Biochemist: The target is the DNA starvation/stationary phase protection protein from an Alphaproteobacteria bacterium: MSKKKVIDGLISAVADSFVLYIKTQNYHWNVTGPHFKSLHLMFEDQYNDLFSAIDLLAERVRAVGSKVPATYAKYAELTHLEEGHEDLPAEKMIAELLRDQHIIVKTLSSVLKSAQEIGDEVTATIVTDRIEVHQKNAWMLESSIA

The starting minibinder is: SRREKFLEFLAIARIAAERLPGEIGKVSREYLEYVDREGLHLEFEGPADFFHDLGRFLKERGYTQREIQRVANRLFRMYQEVHAEVEAARQ

The predicted pose of the binder on its target:
């Protein structure tokens, strides 16, 4: 088990977080419907959290000893998420974001396992905290589906 | 009704806040006491509205975004535990 698995996993988490940040911001701007206000605010809260998380995760990649691939083309290559579409009805937007929370939890859980295997407690703490956030976000999104 | 859903949510959130230790518990209980007096700053359609209002409450009182997130995460986790207990007791 190697430090490379932790680095590669964190890099994937940065890409996933950046793509989700863009996607959530897209849906914050473009959502419509009878629940607009609640969805508008929930999406804003979630993408603001993601903005901070990107920096946190990227700085951890640097601290573990790697450069961060950080161009939009690299994010598109590295992410496990699909792009968003601004024309979706609200329930489809919610469903896509919910699915994405689960994908990011899977990415972060893989990092957690790798970090624990090499005794990297700082990375393990960071990704555990991020997993909790995404599980909370998933719960909020699921609660918004009629 | 929307009000019935709100009161049910608050009932579980109060139990959750009572179980949380330390400063996070203290802040959670203070917020819920505030909600009892003042209501939410916005209409309640679901849990996201509650947690948005919690964030506003804490930000106005000088808490950092990270502190706000920690309070929200701990209250959320405890809420789920209490909710599961309540659902089990109804069966």
């Amino acid at each position: 088990m190697s430090k490379k698995k932790v680095i590669d996993g964190l890099i994937s988490a940065v890409a996933d977080s950046f793509v989700l940040y863009i996607k959530t911001q897209n849906y914050h701007w473009n959502v419509t419907g009878p629940h607009f206000k609640s969805l508008h605010l929930m999406f804003e809260d979630q993408y603001n959290d993601l903005f901070s998380a990107i920096d946190l995760l990227a700085e951890r990649v640097r601290a573990v000893g790697s450069k961060v691939p950080a161009t939009y083309a690299k994010y598109a290559e590295l992410t496990h998420l699909e792009e968003g579409h601004e024309d979706l009805p609200a329930e489809k937007m919610i469903a896509e974001l919910l699915r994405d929370q689960h994908i990011i939890v899977k990415t972060l859980s893989s990092v957690l396992k790798s970090a624990q295997e090499i005794g990297d407690e700082v990375t393990a703490t960071i990704v555990t905290d991020r997993i909790e956030v995404h599980q909370k976000n998933a719960w909020m999104l699921e609660s918004s589906i009629a | 009704s929307r009000r019935e859903k709100f009161l049910e949510f608050l009932a579980i959130a109060r139990i959750a806040a009572e179980r949380l230790p330390g400063e996070i518990g203290k802040v959670s209980r203070e917020y819920l006491e505030y909600v009892d007096r003042e209501g939410l700053h916005l209409e309640f359609e679901g849990p996201a509205d509650f947690f948005h209002d919690l964030g506003r409450f804490l930000k106005e009182r000088g808490y950092t975004q990270r502190e706000i997130q920690r309070v929200a995460n701990r209250l959320f986790r405890m809420y789920q535990e209490v909710h599961a207990e309540v659902e089990a007791a109804r069966q």

All structures and binding outcomes here are predictions rather than measurements. What do the binder mutations Glu45→Tyr and Phe51→Ile do?

Structural biologist: They are predicted to be very harmful, so the starting sequence remains the working design. There, Glu45 hydrogen-bonds to target His35 and Ser38, while Phe51 rests against target Trp139 and Met140. The variant cannot be placed reliably, leaving its contacts unknown.

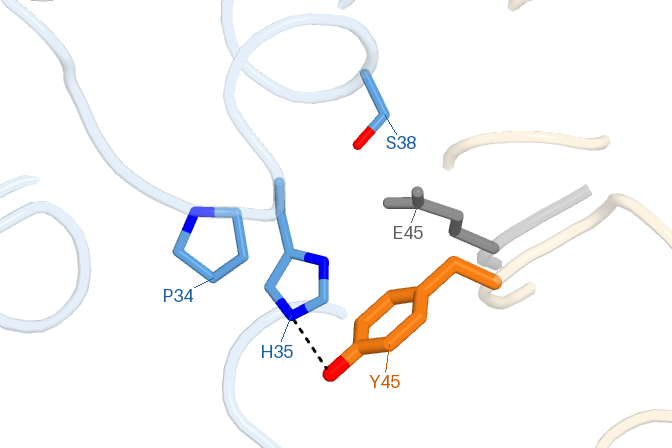
Glu45→Tyr near target His35 and Ser38, with the old side chain gray, the new one orange and target residues blue. Throughout, dashed lines are the polar contacts of just the one model drawn; the description keeps to bonds found in a majority of the models.

Biochemist: And Asp49→His with Phe51→Ser?

Structural biologist: That is a much poorer predicted binder, with no clear placement. Binder Asp49 originally hydrogen-bonds to target Ser38. Histidine may disturb that bond, and serine offers little of phenylalanine's nonpolar surface.

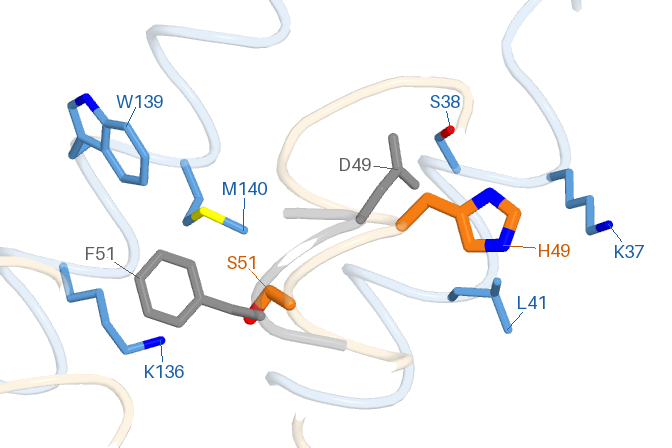
Asp49→His and Phe51→Ser near target Ser38, Trp139 and Met140.

Biochemist: What about Glu45→Lys and Tyr79→Phe?

Structural biologist: The pair is computed to be unfavorable. It reverses the charge beside target His35 and removes a hydroxyl from a ring contacting target Trp139. The new arrangement is uncertain, and either could matter.

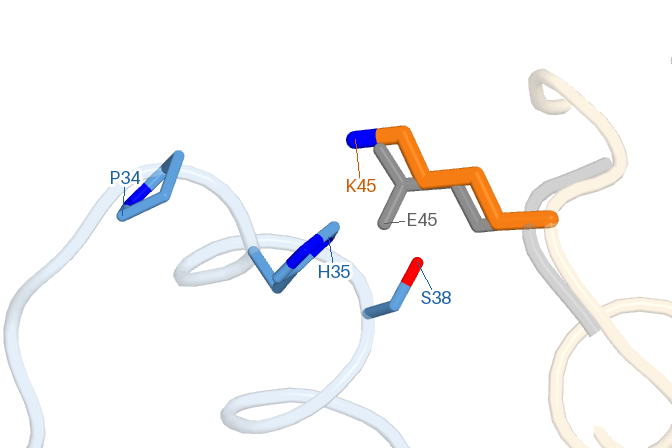
Glu45→Lys beside target Pro34, His35 and Ser38.

Biochemist: Arg77→Met with Gln80→Thr?

Structural biologist: These are predicted to destabilize the complex greatly. No dependable model emerges, but methionine cannot keep Arg77's salt bridge to target Glu132. Gln80 only grazes target Trp139.

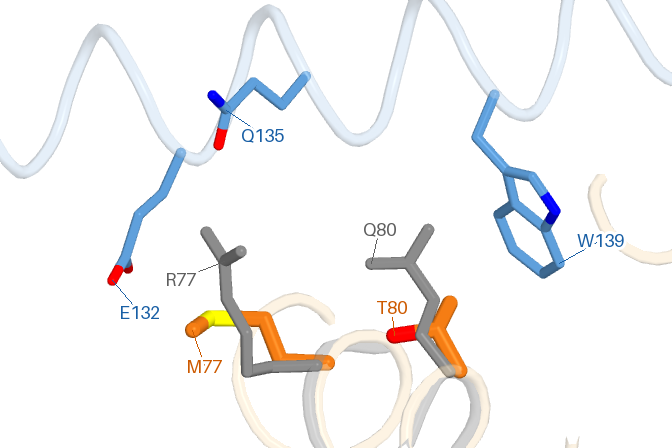
Arg77→Met and Gln80→Thr, overlaid on the working design's pose, near target Glu132 and Trp139.

Biochemist: How do Gln69→Asp and Arg77→His fare?

Structural biologist: They are predicted to be harmless, without improving anything, and are not kept. Gln69 hydrogen-bonds to target Asp49 and Lys136, whereas aspartate puts like charges together near that Asp49. His77 touches target Glu132 without the salt bridge. Some packing disappears elsewhere, perhaps offset by binder Arg2 and Phe9 settling against target His35 and Trp139, respectively.

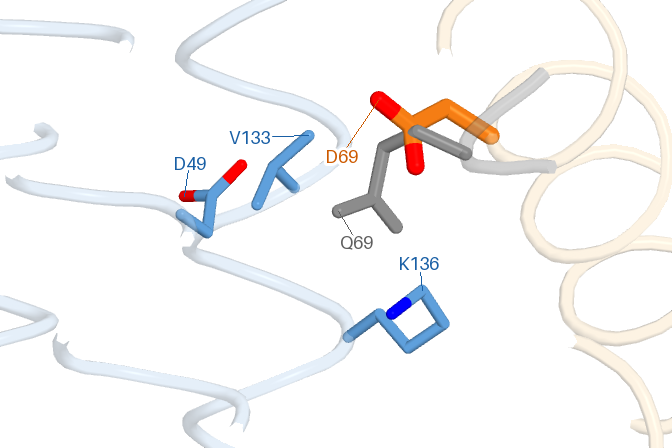
Gln69→Asp near target Asp49, Val133 and Lys136.

Biochemist: Pro47→Ala with Phe76→Glu?

Structural biologist: That is computed to be strongly unfavorable. Both original residues lean on target Trp139, so I suspect lost nonpolar packing, although the variant's position is unresolved.

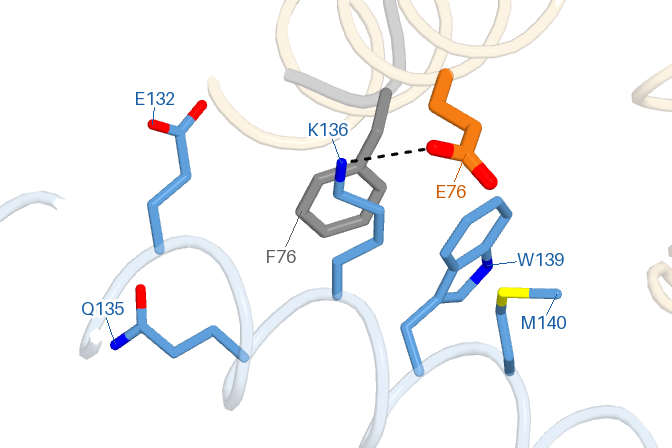
Phe76→Glu near target Gln135, Lys136 and Trp139.

Biochemist: And Asp49→Gly with Phe76→Leu?

Structural biologist: A poorer predicted binder results, with no trustworthy pose. Glycine removes the side chain bonding to target Ser38 and may loosen its own helix. Leucine stays hydrophobic, but this pair cannot separate their effects.

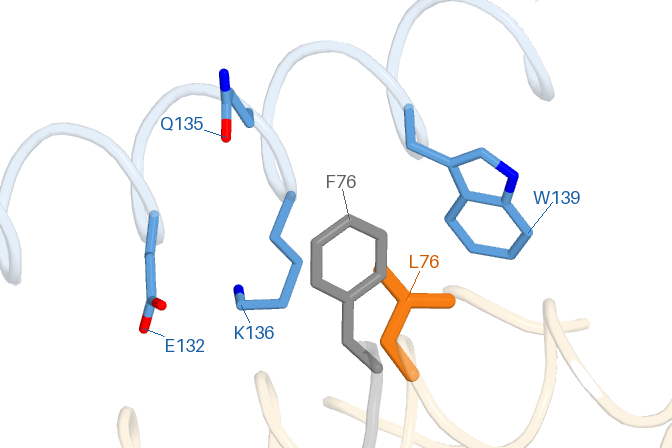
Phe76→Leu beside target Lys136 and Trp139.

Biochemist: What happens with Phe9→Tyr and Gln69→Arg?

Structural biologist: They are predicted to be very harmful. Phe9 only brushes target Trp139, while arginine brings positive charge to a position bonded to target Lys136. Repulsion is plausible, but no reliable structure shows it.

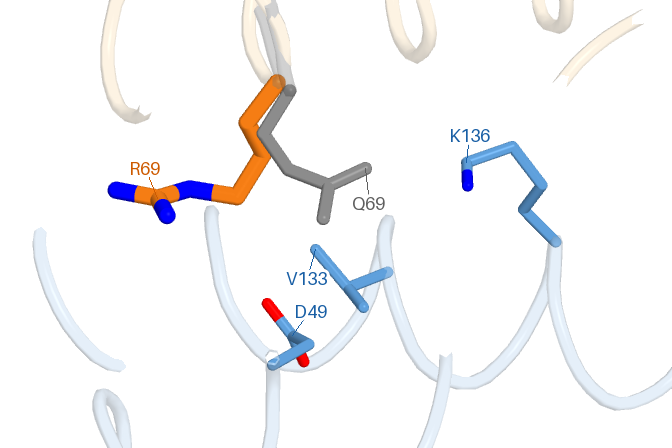
Gln69→Arg near target Asp49 and Lys136.

Biochemist: Leu42→Tyr with Asn73→Phe?

Structural biologist: These are predicted to destabilize the complex. Leu42 scarcely reaches target Leu41, and Asn73 skims the target helix around Val133. The rings may be too bulky, though the variant's contacts are unclear.

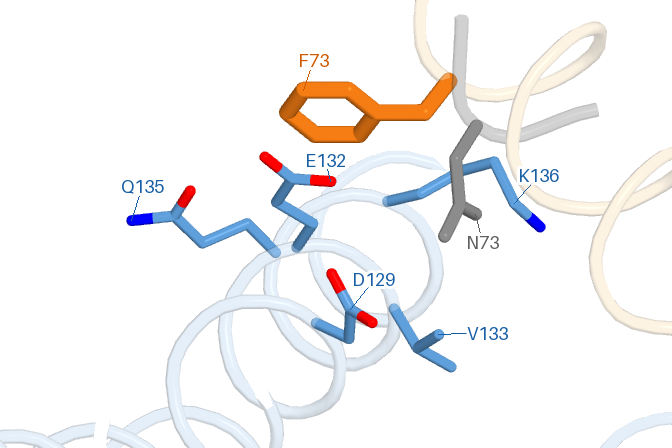
Asn73→Phe near target Glu132, Val133 and Lys136.

Biochemist: And Gln69→Glu with Ala72→Lys?

Structural biologist: This is a better predicted binder and becomes the working design. The local contacts don't explain why: Glu69 gives up glutamine's hydrogen bonds and approaches the negative target Asp49, while Lys72 only grazes target Asp45 and Lys136. Elsewhere, binder Arg2 gains packing against target His35, and Phe9 against Trp139. Binder Ala48, Phe51 and Phe76 lose their packing with target Met140, Trp139 and Gln135, respectively.

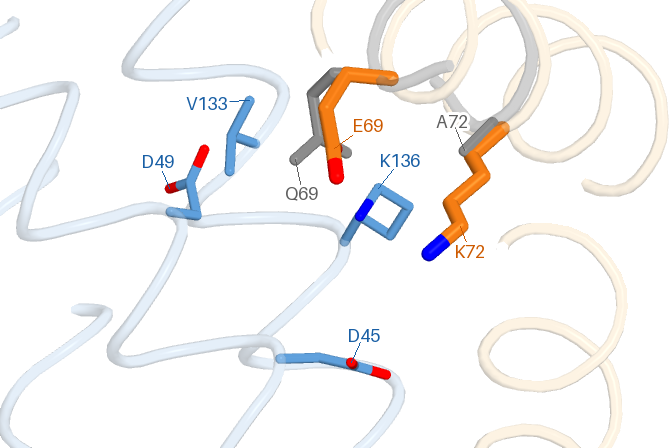
Gln69→Glu and Ala72→Lys near target Asp45, Asp49 and Lys136.

Biochemist: From there, Phe9→Ser and Phe76→Val?

Structural biologist: They are computed to be highly unfavorable. Both phenylalanines cover target Trp139, and smaller residues probably cannot, although the variant has no convincing placement.

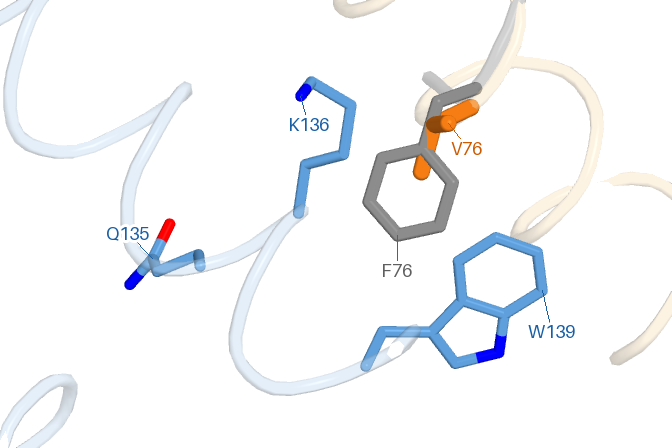
Phe76→Val near target Lys136 and Trp139.

Biochemist: Glu45→Val with Phe76→Arg?

Structural biologist: That gives a much poorer predicted binder, again without a clear pose. Valine cannot reproduce the hydrogen bonds to target His35 and Ser38, and arginine puts charge where nonpolar packing seems preferred.

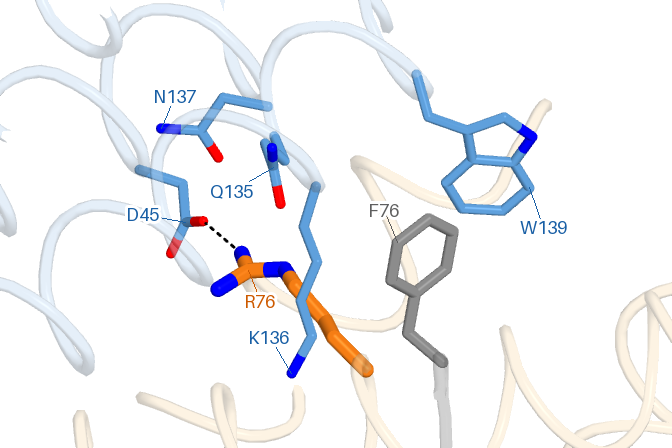
Phe76→Arg near target Asp45, Lys136 and Trp139.

Biochemist: What about Phe51→Trp and Arg77→Thr?

Structural biologist: Together they are predicted to destabilize the complex greatly. Trp51 still meets target Met140, but Thr77 loses the bridge to target Glu132, and binder Glu45 loses its bond to target His35. The larger ring might shift the binder.

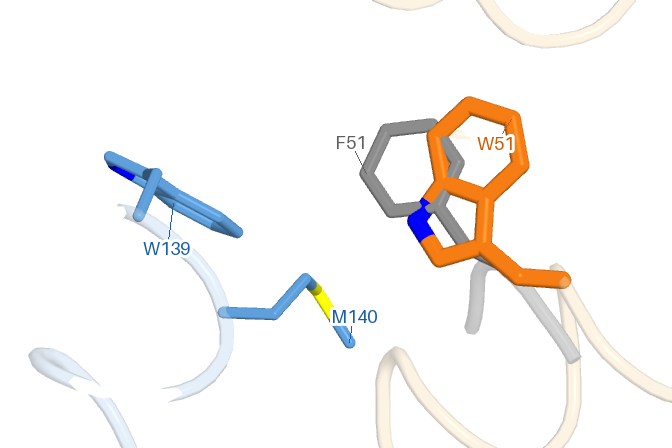
Phe51→Trp beside target Trp139 and Met140.

Biochemist: Lys72→Val with Arg77→Gln?

Structural biologist: The combination is predicted to be harmful. Val72 gains packing against target Lys136, but Gln77 makes no lasting contact, so the lost salt bridge may outweigh that gain.

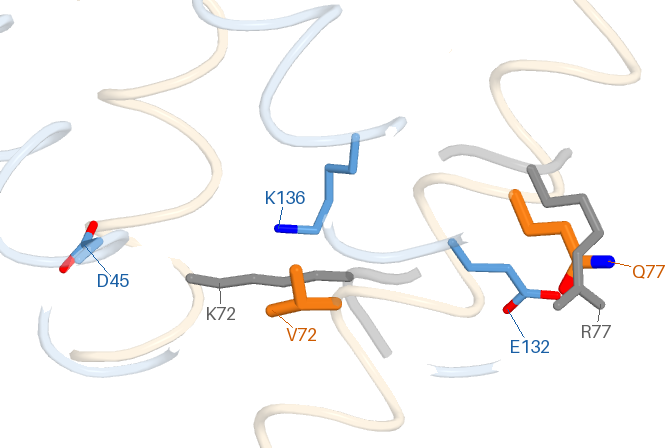
Lys72→Val and Arg77→Gln near target Glu132 and Lys136.

Biochemist: And Arg2→Gln with Ala48→Phe?

Structural biologist: That is computed to be unfavorable. Gln2 loses arginine's packing with target His35 and its hydrogen bond to the target Ser144 backbone. Phe48 reaches beyond target Met42 to Leu41, Asp45 and Met140, but binder His52 loses its hold on Leu41 and Asp45, suggesting the ring crowds it out.

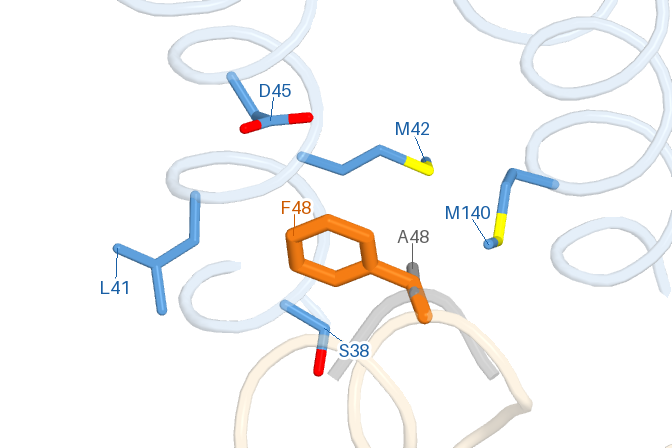
Ala48→Phe among target Leu41, Met42, Asp45 and Met140.

Biochemist: How about Asn73→Val with Phe76→Leu?

Structural biologist: They are predicted to be very helpful, and both enter the working design. Where asparagine hardly makes contact, Val73 nestles against target Glu132, Val133 and Lys136, probably using the charged residues' hydrocarbon stems. Leu76 retains contact with target Lys136 and Trp139. Binder Lys72 now also lies against Lys136, while Arg2 loses its packing with target His35. Leucine's fit here hints that Asp49→Gly explains the earlier setback, though the backgrounds differ.

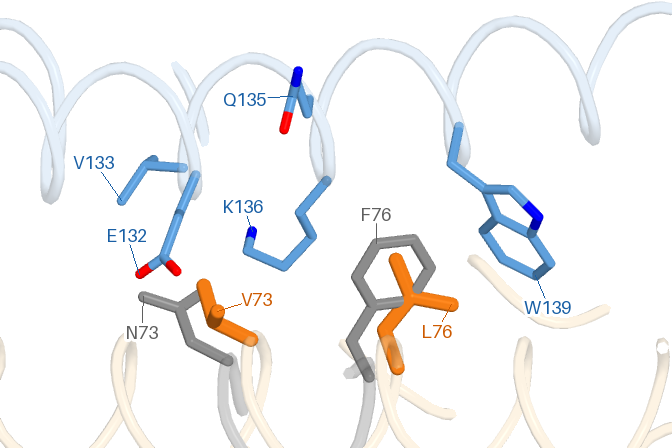
Asn73→Val and Phe76→Leu near target Glu132, Val133, Lys136 and Trp139.

Biochemist: Lys72→Ser with Val73→Asn?

Structural biologist: This is a much poorer predicted binder that cannot be placed with confidence. Both replaced side chains press against target Lys136, which suggests that packing matters without isolating either residue.

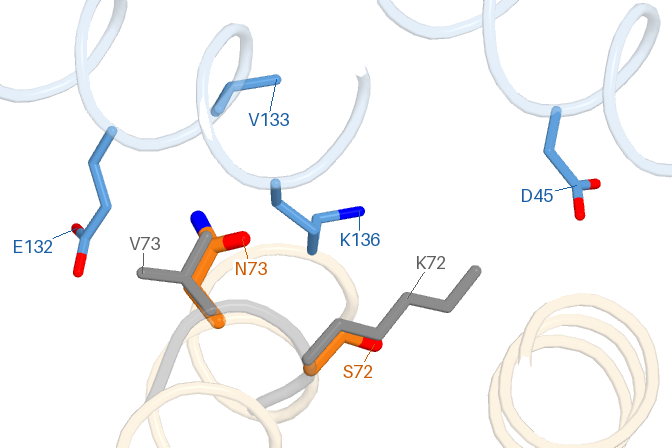
Lys72→Ser and Val73→Asn near target Val133 and Lys136.

Biochemist: And Phe51→Tyr with Glu69→Leu?

Structural biologist: They are computed to be strongly unfavorable. In the working design Glu69 now forms a salt bridge with target Lys136, which leucine cannot make, and tyrosine adds a hydroxyl to the ring contacting target Met140. The pose is uncertain, and either could be responsible.

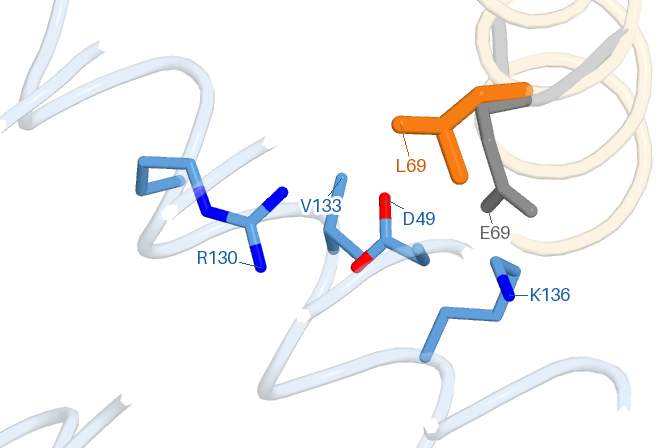
Glu69→Leu, overlaid on the working design's pose, near target Asp49 and Lys136.

Biochemist: Which design is best overall?

Structural biologist: The one carrying Gln69→Glu, Ala72→Lys, Asn73→Val and Phe76→Leu. It is a far better predicted binder than the start, with a confidently modelled interface: SRREKFLEFLAIARIAAERLPGEIGKVSREYLEYVDREGLHLEFEGPADFFHDLGRFLKERGYTQREIERVKVRLLRMYQEVHAEVEAARQ

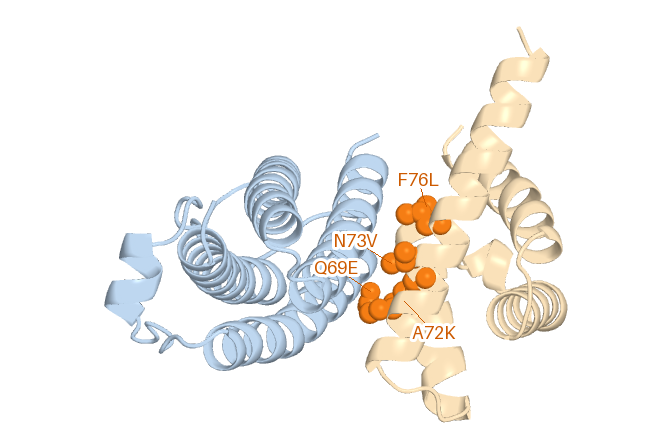
The final complex, with the target pale blue, the binder pale orange and the mutated side chains as orange spheres.

Biochemist: So what does this target want from a binder?

Structural biologist: The predictions favor nonpolar packing along the target helix from Glu132 to Met140. On the binder, that means compact hydrophobic residues at 73 and 76, Phe9, Pro47 and Tyr79 around target Trp139, and Phe51 against target Met140. Target Lys136 also takes a salt bridge from Glu69 and packing from Lys72.

Alongside, they favor hydrogen bonds from binder Glu45 and Asp49 to the target's His35 and Ser38 patch, and from His52 to target Asp45, with a small residue at 48 leaving room. Binder Arg77 seems worth keeping, though histidine is tolerated in one variant and its bridge is not among the final design's main contacts.

The predictions disfavor variants with charge at binder position 76, large rings at 48 or 73, or replacements for Glu45, Asp49 or Phe51. Because every mutation comes paired with another, each single-position preference remains an inference.